Engineer: The target is a bacterial plasmid stabilization system protein, or possibly one domain of it, with this sequence: MRIIWSPLAVESVTEIAEYISQDKPSAAEKWVDTIFSKVEQLKSSPALGRIVPEISNDKFRELIYGNYRVIYRIEQSQISILTIRHGKQILPVEEIME

The binder is a nanobody, and the starting design is: QLQLVESGGGLVQPGGSLRLSCEASGFTVSTAGTGWYRQAPGKQRELVAFILIKSHILYADSVKGRFTISRDNAKNTVYLQMNSLRPEDTAIYYCAASMLRRGILNTYWGKGTPVTVSS

The two are predicted to dock like this:
Amino acid sequence: MRIIWSPLAVESVTEIAEYISQDKPSAAEKWVDTIFSKVEQLKSSPALGRIVPEISNDKFRELIYGNYRVIYRIEQSQISILTIRHGKQILPVEEIME
Amino acid sequence: QLQLVESGGGLVQPGGSLRLSCEASGFTVSTAGTGWYRQAPGKQRELVAFILIKSHILYADSVKGRFTISRDNAKNTVYLQMNSLRPEDTAIYYCAASMLRRGILNTYWGKGTPVTVSS
């Protein structure tokens, strides 16, 4: 299946990577590489992530990496990466499901 | 005042090539995430290519191996080299820049440059 990155997801990666980079730039690069590697696994295993509990819809899933949640949607021929959030952040369910 | 100005779009035959340019002003491209999105009529805006921190690059699967993003810091410009163009690449291409200011991420968009791939 094809991976589609939404603008919000690209913004999230950028923001988190810049935050990590303020402390240790090499850690930011490693974090980004790990996120991309985990997302790549979804091409062959779309249901790898758990169902997003806030949404209760089996098409909306998340990969967990440390305190970060990679929110994605399983579609007919593609997987959309919707956002990446810190686990303590409130998930904007209505905006995500639009 | 922050500004992104795209150029280089146009009409091209399938299999052809174009190079898009995005000149930035009001910020330095090397300090921001910069890249390209596209939007075809009736479709959502989608990622094409984006330069993240430390020159880490993300490409959409549909353009890998055909498109190359680069930047020239001396000219404060981001480029998209598009090779082996297909009709499905027809869209308005938008330059975007994302930067963290006082802990808040801001994304700025160009006005877009149209690309049409057809016989």

With each chain numbered sequentially, not by an antibody scheme, how does it sit on the target?

Analyst: Every structure and binding outcome here comes from calculation, not experiment. The nanobody meets a mostly helical surface. In CDR2, F50 rests on target V10, L52 on V13 and F36, I53 on A17, E18 and A28, and L58 on W5 and F36. Binder K54 lies against target P25 and E29, and H56 hydrogen-bonds to target D33.

CDR3 faces an acidic stretch, with L100 against target E18, L105 against E11 and E15, and T107 hydrogen-bonded to E11. From the framework, Y37 and W109 meet target P7, L47 covers W5 and V10, and D61 bonds to the backbone of target I3 and forms a salt bridge with K43.

Engineer: What happens with F50Y/K54L, both in CDR2?

Analyst: Predicted binding is essentially unchanged, so the starting design remains the incumbent, the best so far. Tyrosine keeps an aromatic ring against target V10. Leucine at 54 gives up the lysine's contacts with target P25 and E29 and settles against A28. The pair looks like an even trade, though either swap could mask the other.

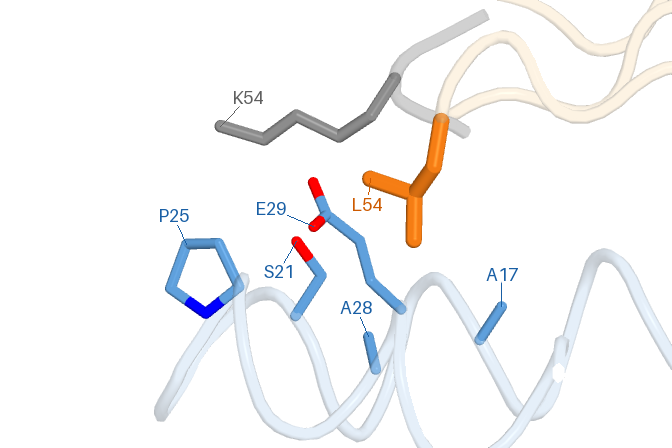
The K54L swap near target A17, S21, P25, A28 and E29, with the old side chain gray, the new one orange and target residues blue. Here and below, any dashes link polar atoms that lie close in one sampled model; the description keeps to bonds found in a majority of the models.

Engineer: And L58E in CDR2 together with T107M in CDR3?

Analyst: L58E/T107M is predicted to diminish binding sharply. The mutant has no reliable placement, so only the old contacts can guide us. Glutamate puts a charge where leucine lies against target W5 and F36, and methionine lacks the hydroxyl that threonine offers target E11. Either could be costly, and this mutant cannot separate them.

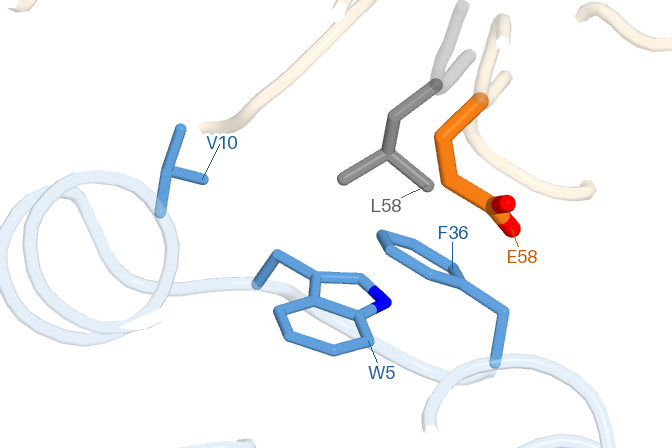
The L58E swap, shown with target W5, V10 and F36.

Engineer: How does I53H/L100Y fare?

Analyst: It is disfavored by the calculation. In the incumbent, I53 touches target A17, E18 and A28, and L100 also meets E18. Both aliphatic side chains become more polar rings, which may fit this helix less well. The mutant's position is too uncertain to show that or to assign blame.

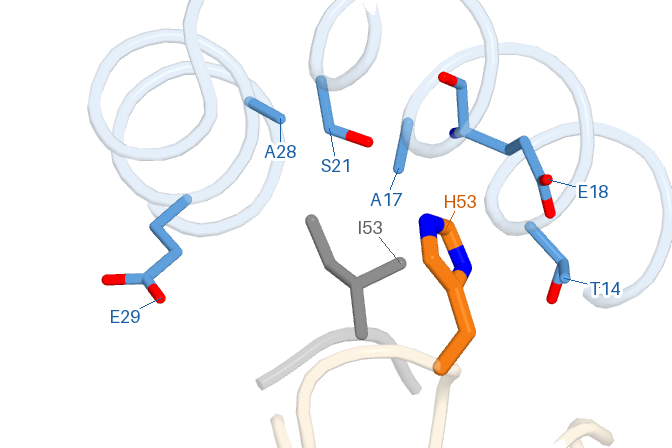
The I53H swap among target T14, A17, E18, S21, A28 and E29.

Engineer: What about A32T in CDR1?

Analyst: Predicted binding is reduced. Binder A32 has no consistent contact with the target, and the mutant yields no trustworthy bound arrangement, so the contacts don't explain the loss.

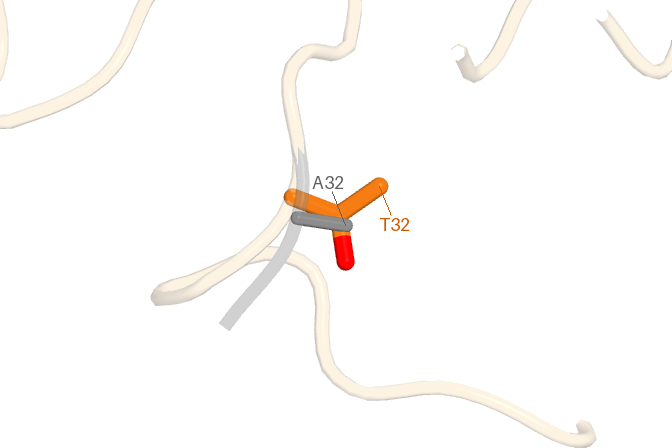
The A32T swap, with no target residue close enough to be drawn.

Engineer: What does S98P do in CDR3?

Analyst: It is predicted to destabilize the complex. Serine only grazes target E11 and T14, and where the proline mutant sits is unclear. Proline removes a backbone NH and restricts the chain, so it may disturb the shape of CDR3.

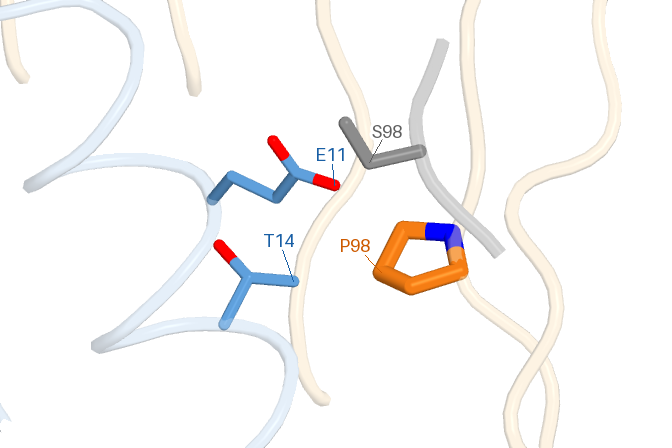
The S98P swap beside target E11 and T14.

Engineer: And T107H, further along that loop?

Analyst: Predicted binding falls steeply. Threonine hydrogen-bonds to target E11, and although histidine can also donate a hydrogen bond, its larger ring probably cannot match that geometry. This is inference, since the mutant has no dependable pose.

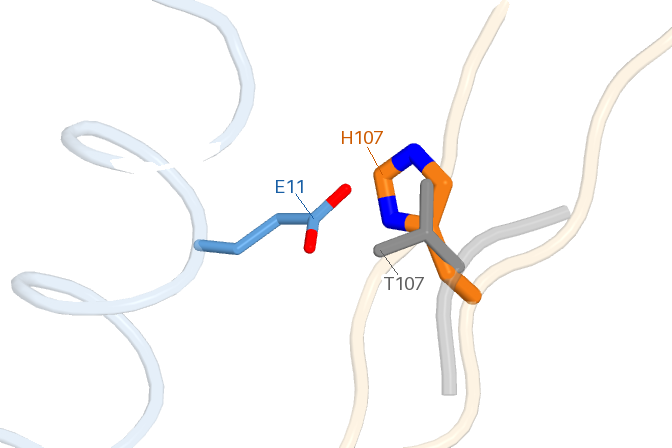
The T107H swap next to target E11.

Engineer: What if position 98 takes a lysine, S98K?

Analyst: The calculation strongly disfavors it. Serine sits at the edge of target E11 and T14, so a positive charge might seem attractive, but no convincing complex emerges. A long side chain may simply lack room here, whatever its charge.

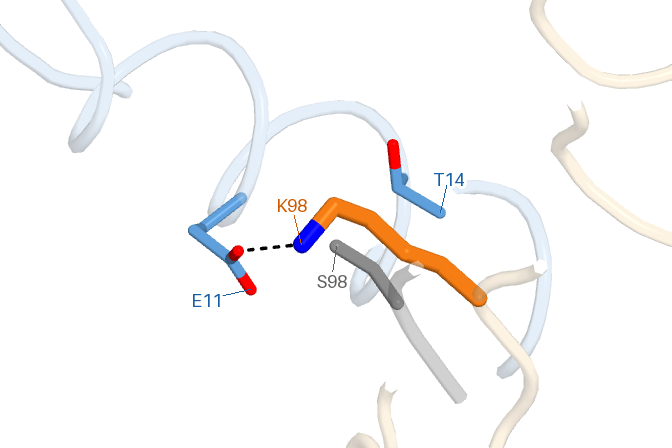
The S98K swap, shown with target E11 and T14.

Engineer: Back in CDR2, how about F50L/I53V?

Analyst: That pair is predicted to diminish binding. L50 still meets target V10, but V53 only brushes E18, losing the isoleucine's hold on A17 and A28. Binder L52 also comes away from target V13 and F36, and L58 from W5. New framework contacts, including Y37 on target V10 and a salt bridge from E46 to target R2, don't compensate. Shrinking both side chains seems to loosen the hydrophobic face of CDR2.

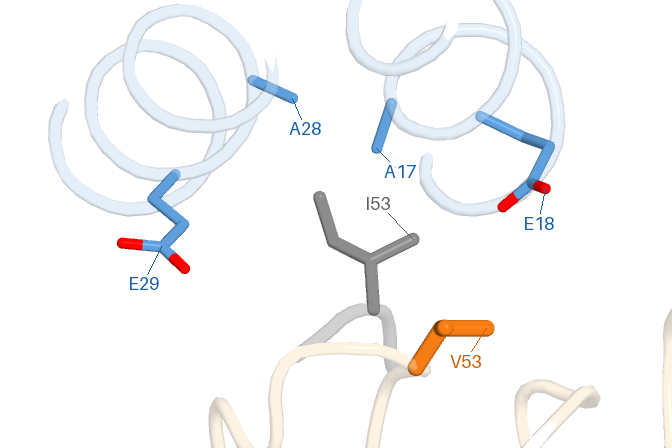
The I53V swap near target A17, E18, A28 and E29.

Engineer: What comes of L105F in CDR3?

Analyst: It is predicted to boost binding greatly, and this mutant becomes the incumbent. Phenylalanine keeps the leucine's contacts with target E11 and E15 and adds T14. Glutamate and threonine both have nonpolar carbons, and a broad ring plausibly covers them better. Elsewhere, binder S98 settles against T14, the T107 backbone gains a hydrogen bond to E11, and K54 forms a salt bridge with target E29.

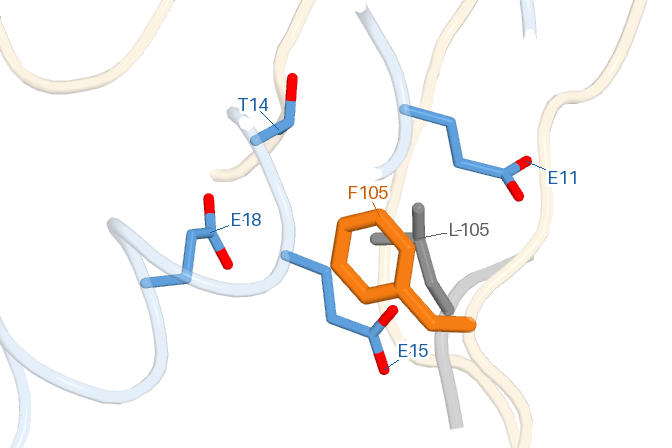
The L105F swap, shown with target E11, T14, E15 and E18.

Engineer: With F105 in place, what does L52I do?

Analyst: Predicted binding is improved, and the swap is carried forward. Leucine touches target V13, T14 and F36, whereas isoleucine keeps only V13. Nearby, binder H56 gains a hydrogen bond to the backbone of target E29, while K54 loses its packing against that residue. The beta-branched side chain may hold CDR2 in a better shape, but its own contacts don't account for the gain.

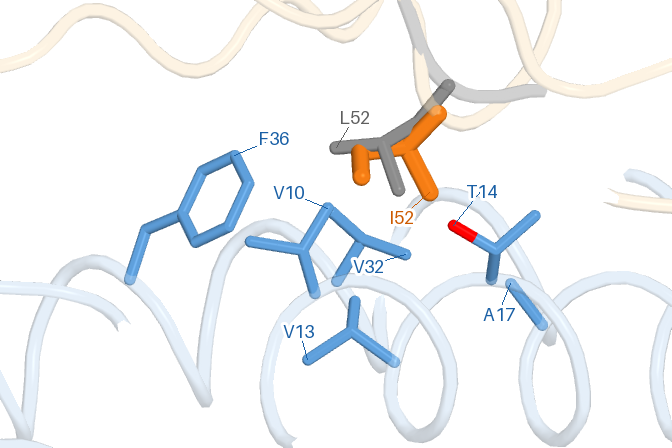
The L52I swap among target V10, V13, T14, A17, V32 and F36.

Engineer: And S98L on that background?

Analyst: It is predicted to destabilize the complex severely. Leucine presses against target E11 and T14, which serine only skims, and the backbone hydrogen bond from binder T107 to E11 disappears. With proline and lysine also disfavored, this position appears to need a small residue that leaves the loop undisturbed.

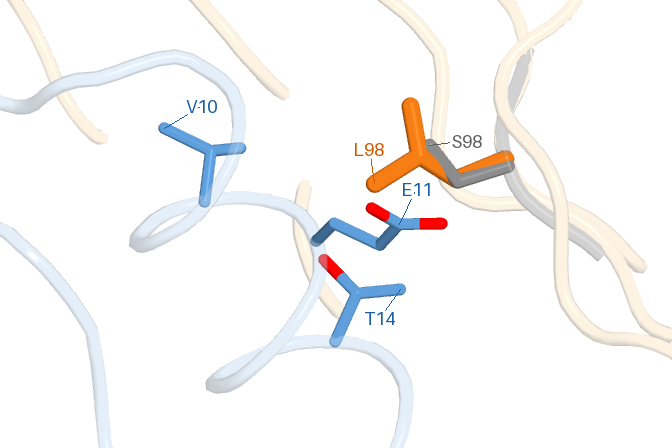
The S98L swap near target V10, E11 and T14.

Engineer: What about A32T/H56K, spanning CDR1 and CDR2?

Analyst: The calculation favors it, and both swaps join the incumbent. Histidine hydrogen-bonds to target D33 and the E29 backbone. Lysine loses that backbone bond but forms a salt bridge with D33, still lying along target E29, V32 and D33. Binder I52 also picks up target T14, while binder residue 32 only grazes E18 before and after. The charge pair is the likelier cause, since A32T alone is disfavored in the starting design, but no mutant isolates H56K.

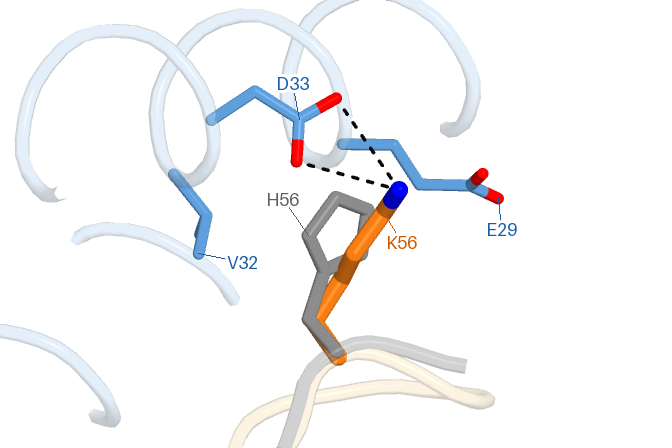
The H56K swap beside target E29, V32 and D33.

Engineer: How does I53L compare?

Analyst: Predicted binding is about the same, so I53 stays. Isoleucine here rests on target A17, and leucine extends to E18, A28 and E29 as well, while binder Y37 gains target V10. However, I52 loses target T14 and K56 packs less closely against D33, so the gains and losses may cancel.

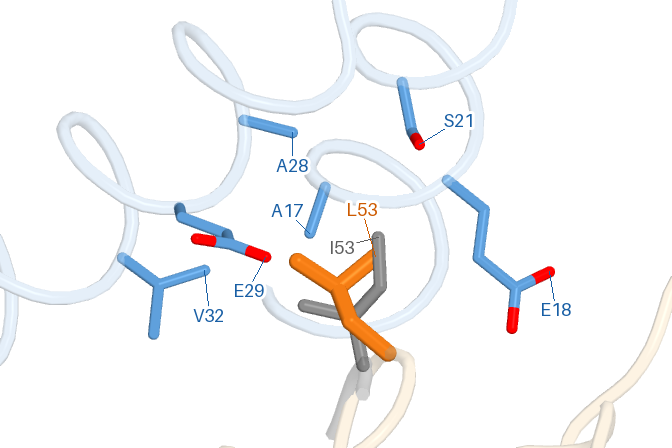
The I53L swap among target A17, E18, S21, A28, E29 and V32.

Engineer: What is the result for G33K in CDR1?

Analyst: Predicted binding is greatly reduced. Glycine hardly reaches target T14 and E18, while lysine lies on T14 and makes a salt bridge with E18. Yet binder I52 shifts from T14 to target V32, and F105 loses E18. The lysine seems to intrude on surface its neighbors already use, at a cost the salt bridge cannot repay.

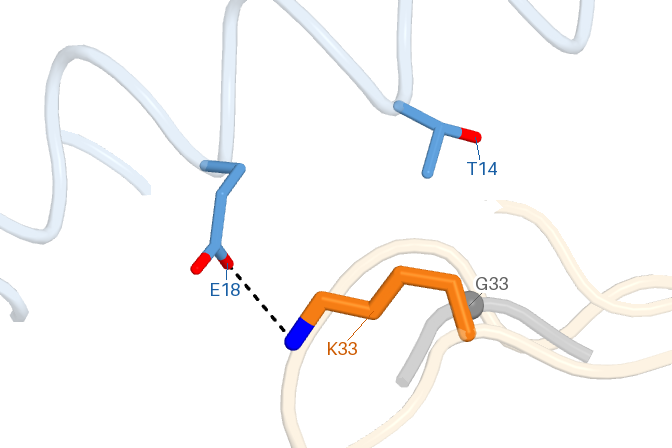
The G33K swap next to target T14 and E18.

Engineer: And N106G in CDR3?

Analyst: The calculation has no real preference, and the incumbent stands. Asparagine and glycine each make only marginal contact with target E11. Although it sits between binder F105 and T107, this side chain appears to contribute little.

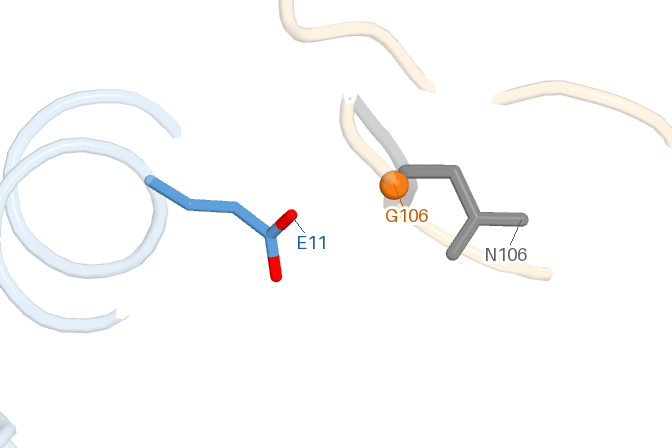
The N106G swap near target E11.

Engineer: What happens next door with F105V?

Analyst: It is predicted to diminish binding markedly. Valine retains target E11 and E15 but not T14 and E18, which the ring also covers in the incumbent, and binder I52 loses T14 too. Phenylalanine ranks far above both leucine and valine, which suggests that hydrophobicity is not enough without the breadth to span this helix face.

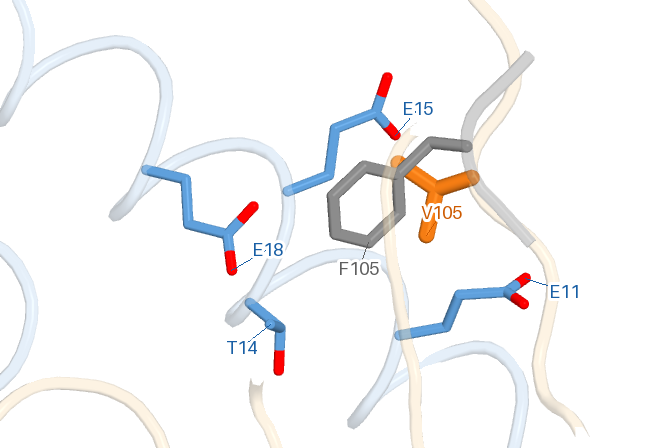
The F105V swap, shown with target E11, T14, E15 and E18.

Engineer: How about K54R in CDR2?

Analyst: Predicted binding holds level, and lysine is kept. In this incumbent it only skirts target P25 and E29, and arginine likewise just brushes E29. The charge is preserved at what looks like a peripheral position.

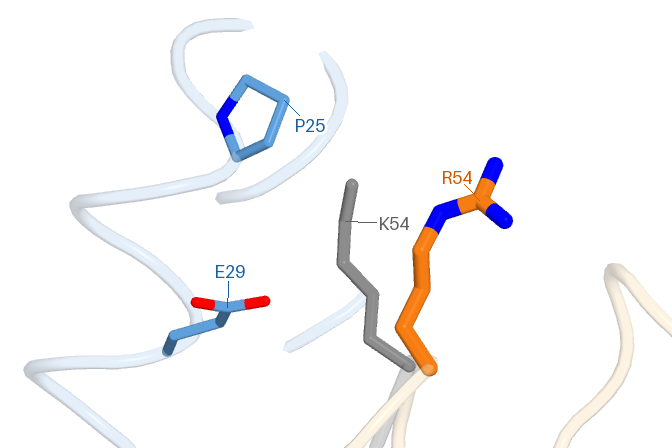
The K54R swap beside target P25 and E29.

Engineer: What does T32Y do in CDR1?

Analyst: It leaves the predicted stability of the complex much as it is, so it isn't adopted. Tyrosine, like threonine, makes only glancing contact with target E18. The binder's G33 backbone gains a hydrogen bond to E18, and K54 leans on target E29, without a clear net benefit.

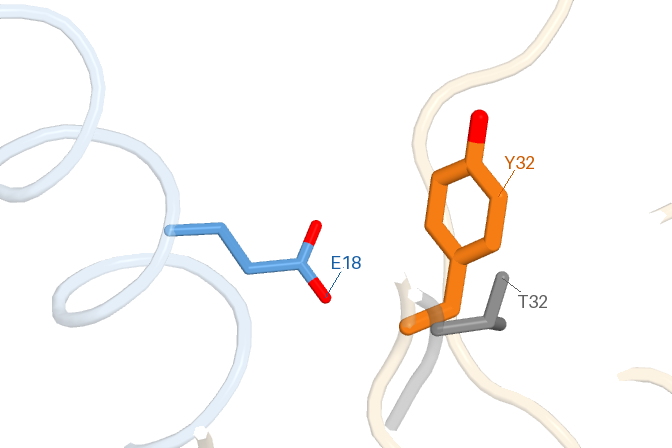
The T32Y swap near target E18.

Engineer: And T32K?

Analyst: Predicted binding is effectively unchanged, and threonine stays. Lysine also scarcely reaches target E18 and forms no salt bridge. An opposite charge in the neighborhood seems to offer little unless the groups actually pair.

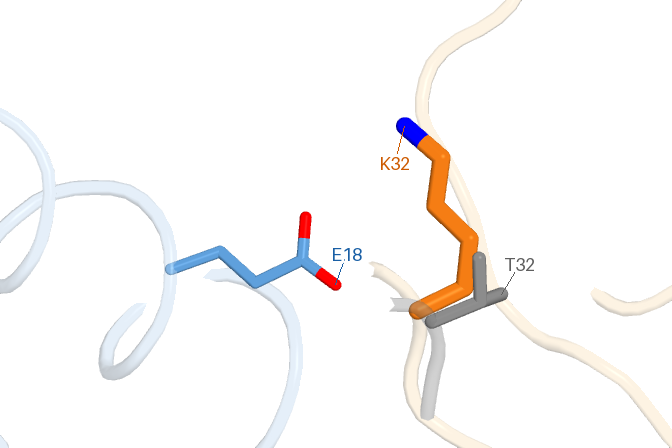
The T32K swap, shown with target E18.

Engineer: Which design ranks best overall?

Analyst: The A32T/L52I/H56K/L105F mutant, which has a confidently modelled interface and is predicted to bind far better than the start. Its sequence is: QLQLVESGGGLVQPGGSLRLSCEASGFTVSTTGTGWYRQAPGKQRELVAFIIIKSKILYADSVKGRFTISRDNAKNTVYLQMNSLRPEDTAIYYCAASMLRRGIFNTYWGKGTPVTVSS

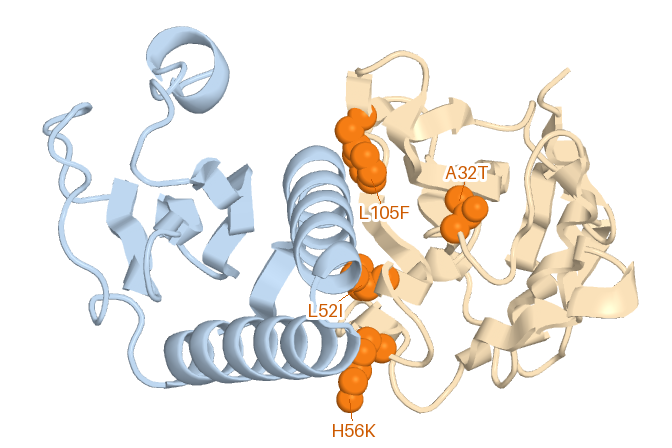
The whole final complex, with the target pale blue, the binder pale orange and side chains that differ from the start as orange spheres.

Engineer: So what does this target want from a binder?

Analyst: The predictions favor a broad aromatic side chain at binder 105, spanning target E11, T14, E15 and E18, with threonine at 107 to hydrogen-bond to E11. In CDR2 they favor a hydrophobic face: an aromatic ring at 50 over target V10, isoleucine at 52 on V13 and T14, isoleucine or leucine at 53 on A17, and leucine at 58 against W5 and F36. Lysine at 56, paired with target D33, is favored too, though only seen alongside A32T. Framework Y37, L47 and D61 complete the modelled interface, but no swap tests them.

The predictions argue against bulk at binder 33 and 98, even when it adds contacts or a salt bridge, and against proline at 98, a smaller side chain at 105 or histidine at 107. Paired swaps also cast doubt on a charge at 58 and on shrinking 50 and 53 together. Binder 54 and 106 tolerate the swaps tried, as does 32 in the final design, but none of those alternatives brings a predicted gain.